Side-chain preferences of a nanobody against a Vibrio DUF3024 protein

The starting design was a nanobody (VHH) that sat against the strands, a helix and nearby loops of a DUF3024 domain-containing protein from Vibrio, using its CDRs and part of its framework. All the complexes here were modeled, so both the contacts and the binding outcomes are predictions.

Target sequence: MISELEWRRITKRAEELCHYRNESVPVAQGKACFDFGETHVVFSKAVFSVDSMHCSHMYDVAKLIFYKDKREWRLFVRRLSTNNEQPEWKPHTSTPRSQDPIQLIELIEKDKEECIWV

Starting nanobody: EVKLVESGGGLVQPGGSLRLSCAASGFTFSINEMGWYRQTPGKQRDLVADIDDHGNTYYGDSVKGRFTISRDNTKNTVYLQMNSLKPEDTAVYYCAAENHNSFGESYWGQGTQVTVSS

Folding the sequences together gives this model.
């Protein structure tokens, strides 16, 4: 199981990612946010209408899943296809698995391949 | 009803080979990952091999070079070719299946016994 201390580290790092991104990326490109449960963290973009305080839709971009039976974290990216009716989750190309969830959050933040926040 | 059925276990001499099969049925969603885990009494289940629906494979350190995982997506069946078997490979081998849209839930078979002994 994920300890309470480790969980606090994870959620704090996710909060920092969203804070930094929202300070440096225009609101028109969507605001970064995250949610979490017992074994996962999901990062999303909140897209707002042009003249509104109201979010027009939420858009999952990445998720970290802890597989307790396997004792590892896995990183998934949500692919948007120009011709696909349903977006799908795909393992991250270069680092699909890790024992360190903070490493995976840093990958999401840096997005070197420009495949997560697009 | 979701069901995973393993077959191919048995008794074999050191240095021998076995081929395990696991057939999945009753799934109403895509099976993105299938794999094999093994467990000895009093120990945790450990990764033997995983394969995703694009052919990417992952192996436990103790079986690299000796075991080969493969998958037939048209039959939802995964195979484990086990060569150069050692007494340390004696365990119950469990088939596992996963969907990338889940939050860390795995589906497990009943297990098949593999015994390597002279």

Numbering runs sequentially along each chain, with no antibody scheme. The binder's Glu33, Asp50 and Glu98 faced a basic patch formed by target Lys70, Arg74 and Arg97, while its framework met target Asp69, Lys70 and Arg71. CDR3 also made backbone hydrogen bonds to target Thr39 and Lys63. Every mutation below was made in the binder, on the best design so far, which I call the baseline.

Mutating tyrosine 58 to glutamine and phenylalanine 103 to tyrosine decreased predicted affinity. Tyr58 in CDR2 had rested on target Pro96 and Arg97, and Phe103 in CDR3 on target His40. The variant could not be placed reliably, so either the lost ring or the added hydroxyl may have been responsible.

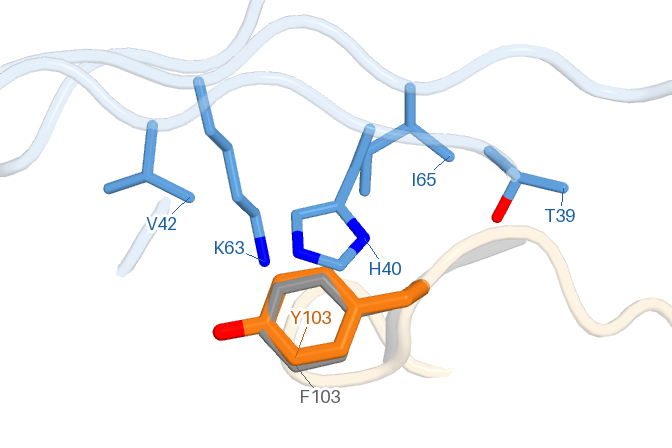
Phenylalanine 103 to tyrosine, with the old side chain gray, the new one orange, and target Thr39, His40, Val42, Lys63 and Ile65 blue. Only one of the repeated predictions is pictured each time, with dashes for its possible hydrogen bonds; the discussion ignores those that don't recur across predictions.

Glutamate 98 to histidine with histidine 100 to tyrosine, both in CDR3, was predicted to be neutral, and the baseline stayed. His98 lay against target Tyr67 and Lys70 but lacked the glutamate's salt bridges to Lys70 and Arg74, while Tyr100 kept the histidine's contacts. Elsewhere, binder Glu33 lost target Arg97 and binder Phe103 reached target Val42, so added packing may have offset lost charge pairing.

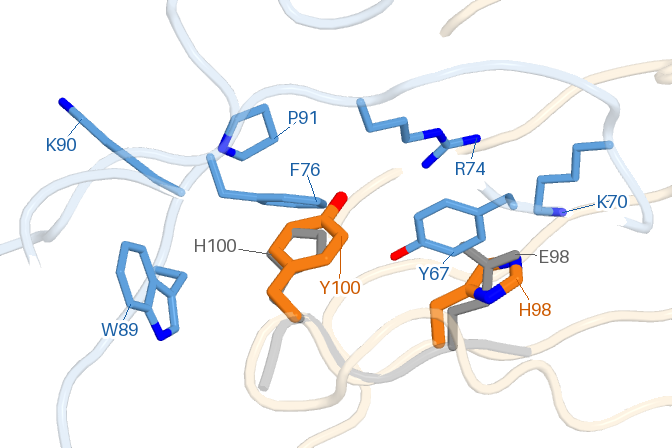
Glutamate 98 to histidine and histidine 100 to tyrosine, with target Tyr67, Lys70, Arg74, Phe76 and Pro91.

Glutamate 98 to tyrosine plus asparagine 101 to isoleucine gave a predicted loss, with no dependable pose. Asn101 in CDR3 had only grazed target Lys63 and Trp89, which makes the missing acid at 98 a plausible but unisolated cause.

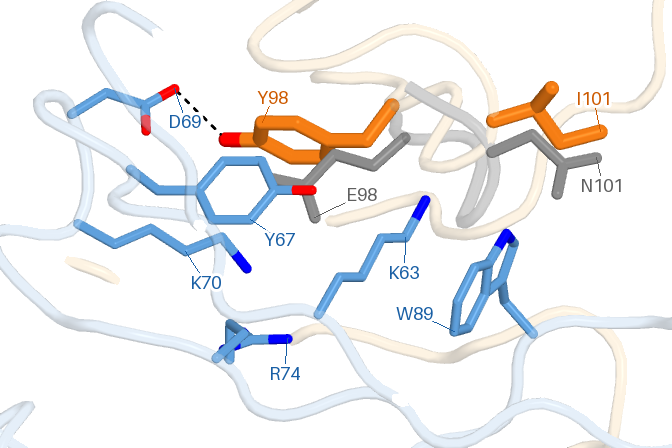
Glutamate 98 to tyrosine and asparagine 101 to isoleucine, with target Lys63, Lys70, Arg74 and Trp89.

Tyrosine 58 to phenylalanine and serine 106 to isoleucine were strongly disfavored by the calculation. The ring that met target Pro96 and Arg97 was retained, and Ser106 in CDR3 had merely brushed target Tyr67 and Lys70. Those contacts do not explain so large a drop, and the new placement was uncertain.

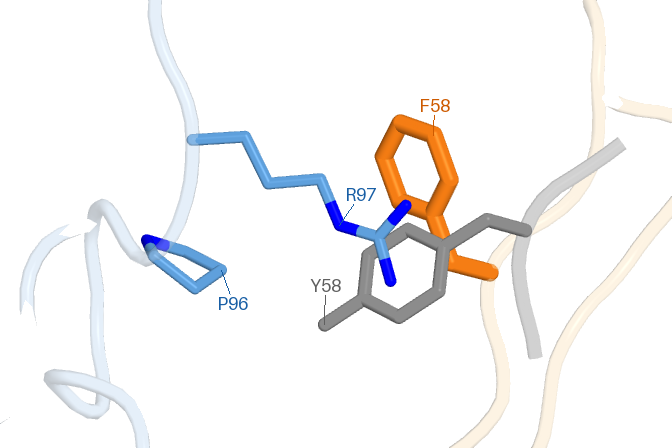
Tyrosine 58 to phenylalanine beside target Pro96 and Arg97.

Combining glutamate 33 to tryptophan with histidine 100 to tyrosine was inferior by the score. Glu33 in CDR1 had formed salt bridges with target Arg74 and Arg97, which a bulky neutral indole cannot do. That probably mattered, though no trustworthy complex emerged to confirm it.

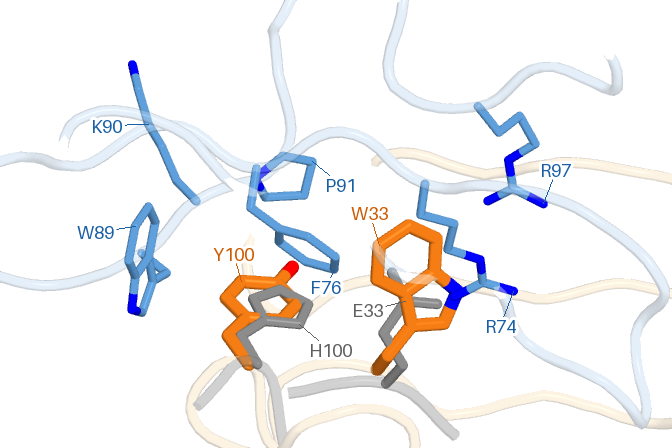
Glutamate 33 to tryptophan and histidine 100 to tyrosine, with target Arg74, Phe76, Trp89 and Arg97.

With histidine 100 to tyrosine and serine 106 to aspartate, predicted affinity increased, and both entered the baseline. Tyr100 kept the backbone bond to target Lys63 and the packing against Phe76 and Pro91, and added Trp89, a ring-rich surface that should suit a larger aromatic. Asp106 paired with target Lys70 but sat near the like charge of Asp69. Binder Glu98 and Phe103 gained contacts, while framework Tyr37 and Trp108 lost hydrogen bonds to target Lys70 and Asp69, respectively. Neither mutation can take sole credit.

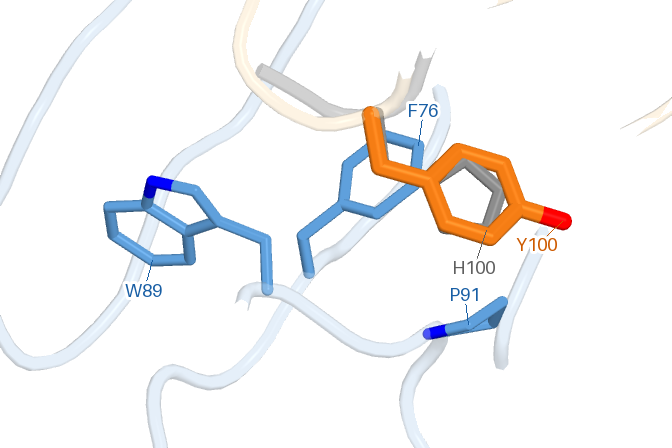
Histidine 100 to tyrosine among target Phe76, Trp89 and Pro91.

A large predicted loss followed from glutamate 98 to tyrosine with asparagine 101 to tryptophan. Glu98 had been hydrogen bonded to target Tyr67 and paired with Lys70 and Arg74. The model did not settle on a pose, perhaps because the loop lost that charge while taking on bulky rings.

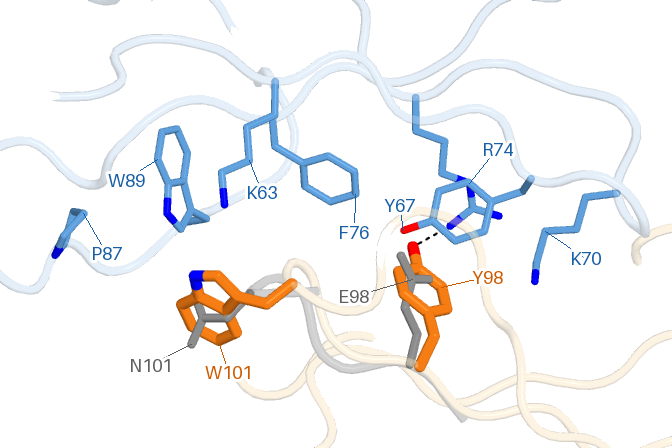
Glutamate 98 to tyrosine and asparagine 101 to tryptophan, with target Lys63, Tyr67, Lys70, Arg74 and Trp89.

In CDR2, aspartate 50 to glutamate with tyrosine 58 to tryptophan was predicted to be deleterious. Glu50 kept the salt bridges to target Arg74 and Arg97 and added Lys70. Trp58 leaned on target Arg97, which the tyrosine only skimmed in this baseline. These apparent gains do not explain the result, although binder Tyr37 lost its bond to target Arg74 and binder Trp108 its packing against target Lys70.

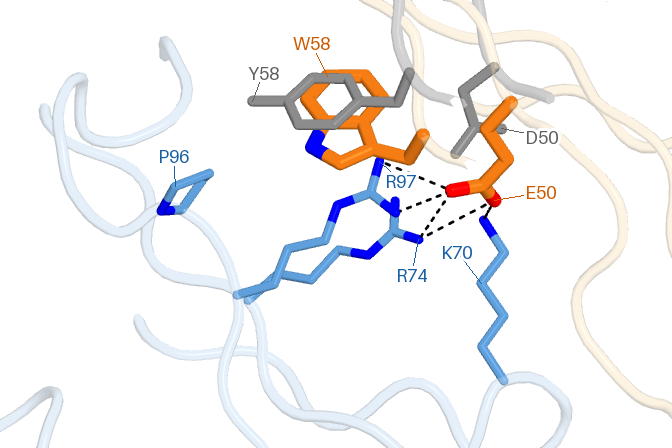
Aspartate 50 to glutamate and tyrosine 58 to tryptophan, with target Lys70, Arg74, Pro96 and Arg97.

Aspartate 50 to glutamine and serine 102 to tryptophan decreased predicted affinity sharply and left the binding mode unresolved. A neutral amide cannot replace the salt bridges to target Arg74 and Arg97, and tryptophan may have crowded the CDR3 backbone where Ser102 had bonded to target Lys63.

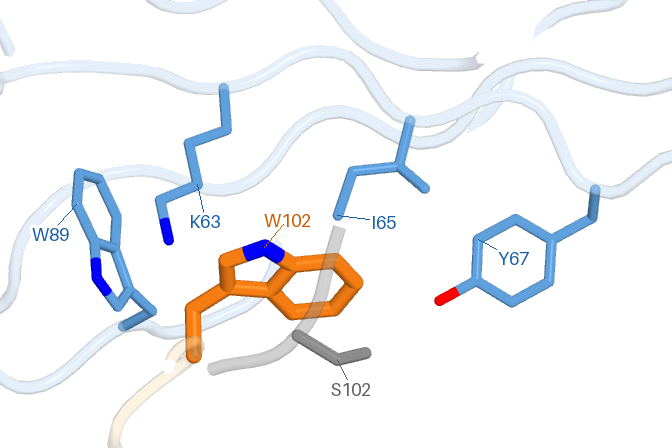
Serine 102 to tryptophan near target Lys63, Ile65, Tyr67 and Trp89.

The variant with tyrosine 100 to phenylalanine and glycine 104 to phenylalanine was far inferior by the score. Tyr100 gave up only its hydroxyl, whereas Gly104, in light contact with target Ile65 and Tyr67, gained a whole ring. CDR3 may need glycine's small size or flexibility there, but without a credible pose that remains a guess.

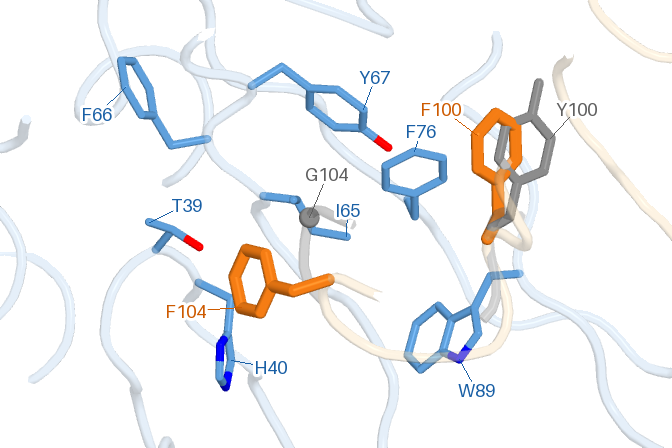
Tyrosine 100 and glycine 104 each to phenylalanine, with target Ile65, Tyr67, Phe76 and Trp89.

Serine 102 to glutamate with glycine 104 to tyrosine was heavily disfavored by the calculation, and its contacts could not be assigned. Both mutations enlarged small residues, possibly distorting the stretch of backbone that had bonded to target Lys63 and Thr39.

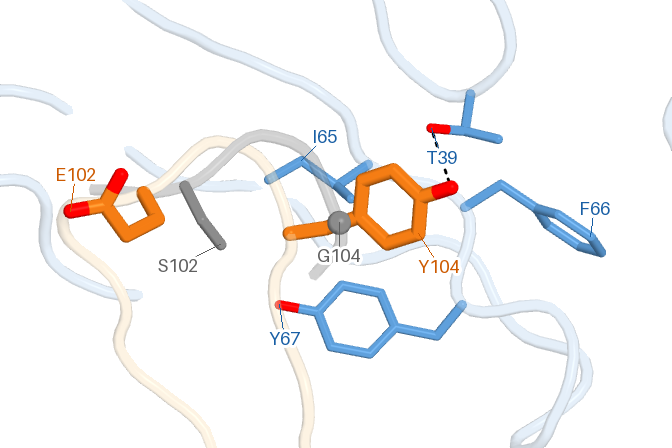
Serine 102 to glutamate and glycine 104 to tyrosine, with target Thr39, Ile65, Phe66 and Tyr67.

Tyrosine 100 to valine plus asparagine 101 to methionine brought a steep predicted loss and no reliable structure. Valine was probably too short to cover target Phe76, Trp89 and Pro91 as the tyrosine had, though the methionine may have contributed.

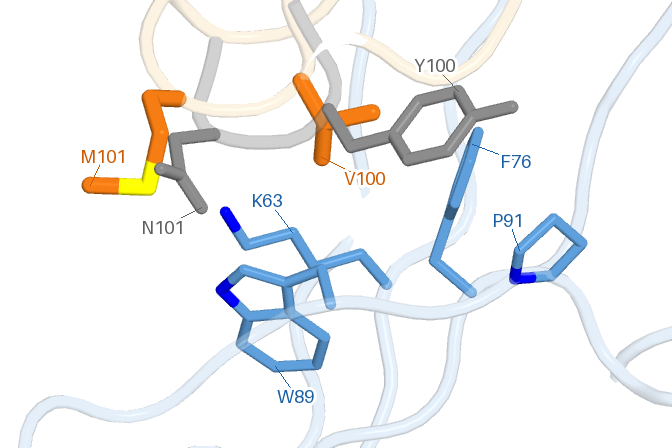
Tyrosine 100 to valine and asparagine 101 to methionine, with target Lys63, Phe76, Trp89 and Pro91.

Changing glutamate 98 to leucine and phenylalanine 103 to valine was predicted to be highly deleterious. Leucine cannot pair with target Lys70 and Arg74, and a short, beta-branched valine may have fitted poorly where Phe103 had met target His40, Val42 and Lys63. The new pose was too uncertain to check either idea.

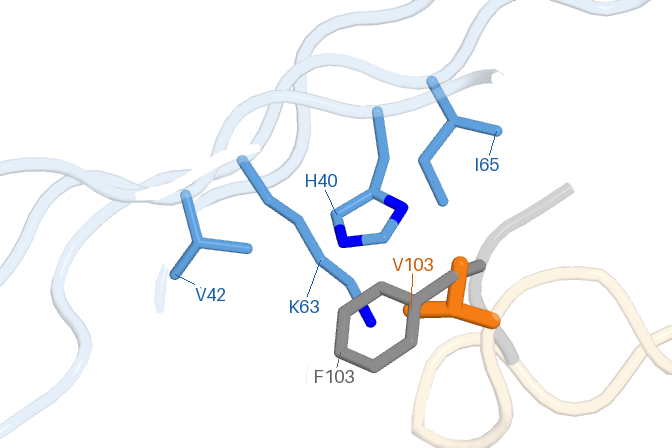
Phenylalanine 103 to valine beside target His40, Val42, Lys63 and Ile65.

After tyrosine 58 to phenylalanine and serine 102 to isoleucine, predicted affinity decreased greatly, with no convincing placement. Tyr58 had been only loosely against target Pro96 and Arg97, so its contacts offer little explanation. Branching at 102 might have disturbed the backbone bond to target Lys63.

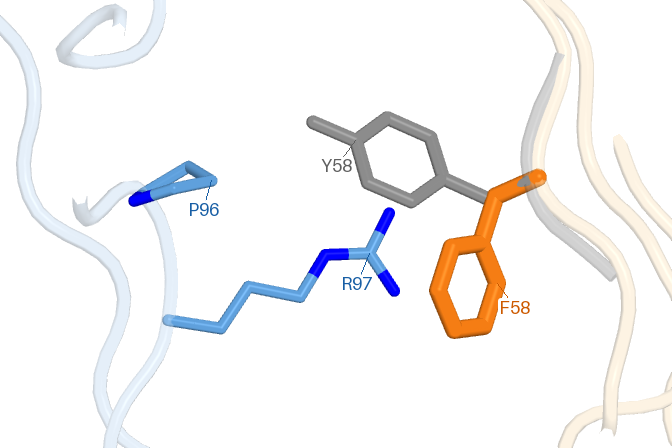
Tyrosine 58 to phenylalanine, overlaid on the earlier design's pose, with target Pro96 and Arg97.

Aspartate 50 to valine with aspartate 106 to tyrosine was much inferior by the score. The pair removed acids that had engaged target Arg74, Arg97 and Lys70. Poorer charge complementarity is the likely reading, although the resulting complex was ill defined.

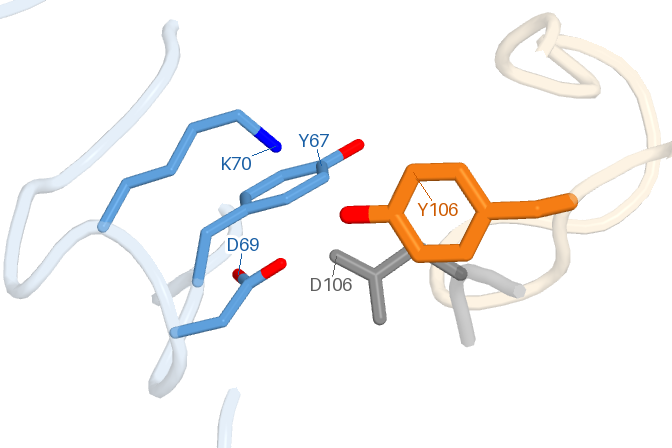
Aspartate 106 to tyrosine near target Tyr67, Asp69 and Lys70.

Phenylalanine 103 to leucine with aspartate 106 to serine produced a predicted gain and became the baseline. Leu103 kept the backbone bond to target Thr39 and the packing against His40, giving up Val42 and Lys63. Restoring Ser106 removed both the salt bridge to target Lys70 and the like charge beside Asp69. Binder Tyr37 and Trp108 recovered their original hydrogen bonds and binder Glu33 reached target Lys70, although binder Tyr37 and Glu98 lost their bonds to target Arg74. Relieved repulsion may have helped, but its share cannot be separated from the leucine's.

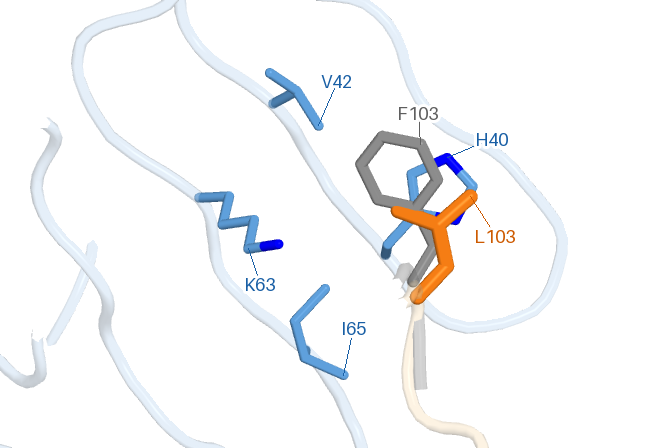
Phenylalanine 103 to leucine beside target His40, Val42, Lys63 and Ile65.

Aspartate 50 to tryptophan and serine 106 to glutamine were strongly disfavored by the calculation, which found no secure pose. Ser106 had made little contact, so the likelier cause was placing a large neutral ring where Asp50 had paired with target Arg74 and Arg97.

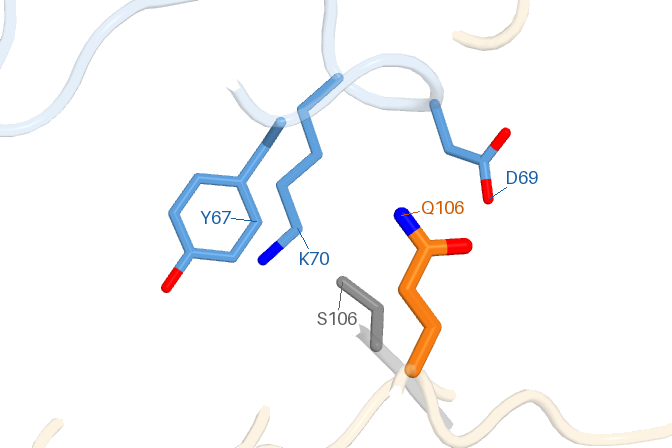
Serine 106 to glutamine, overlaid on the earlier design's pose, with target Tyr67, Asp69 and Lys70.

Histidine 54 to aspartate with glutamate 98 to aspartate was predicted to be beneficial, and both were kept. His54 in CDR2 had no consistent partner, whereas Asp54 formed a salt bridge with target Lys90, as did its binder neighbor Asp53. The shorter Asp98 no longer lay against target Tyr67 but paired with Arg74 as well as Lys70. Binder Tyr37 switched its hydrogen bond from target Lys70 to Arg74, and binder Glu33 let go of that lysine. Either mutation, or both, could have improved the charge match.

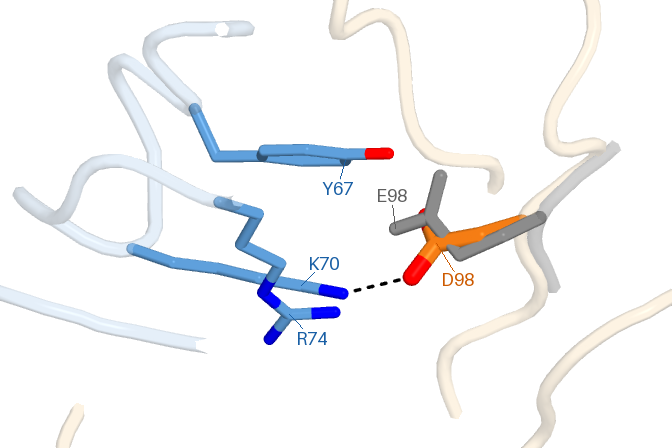
Glutamate 98 to aspartate among target Tyr67, Lys70 and Arg74.

That variant was the best overall, with predicted affinity far above the start and a confidently modeled interface. It carried histidine 54 to aspartate, glutamate 98 to aspartate, histidine 100 to tyrosine and phenylalanine 103 to leucine.

Final nanobody: EVKLVESGGGLVQPGGSLRLSCAASGFTFSINEMGWYRQTPGKQRDLVADIDDDGNTYYGDSVKGRFTISRDNTKNTVYLQMNSLKPEDTAVYYCAADNYNSLGESYWGQGTQVTVSS

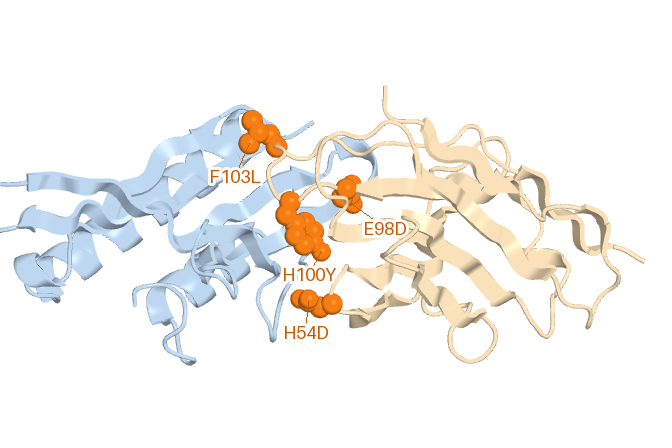
The final complex, with the target pale blue, the binder pale orange and the side chains that differ from the start as orange spheres.

For this target, the predictions favored acids at binder positions 33, 50 and 98 against target Lys70, Arg74 and Arg97, and at binder 53 and 54 against target Lys90. In CDR3, the favored combination had tyrosine at 100 over target Phe76, Trp89 and Pro91, leucine at 103 against target His40, and small residues at 102, 104 and 106. Binder Tyr58 covered target Pro96 and Arg97, framework residues 44 to 46 held target Arg71, and framework Tyr37 and Trp108 flanked target Lys70. The predictions argued against pairs that replaced Tyr58, enlarged 102 or 104, or traded a central acid for a hydrophobic side chain, though mutations always came in pairs, so each single-position preference is an inference.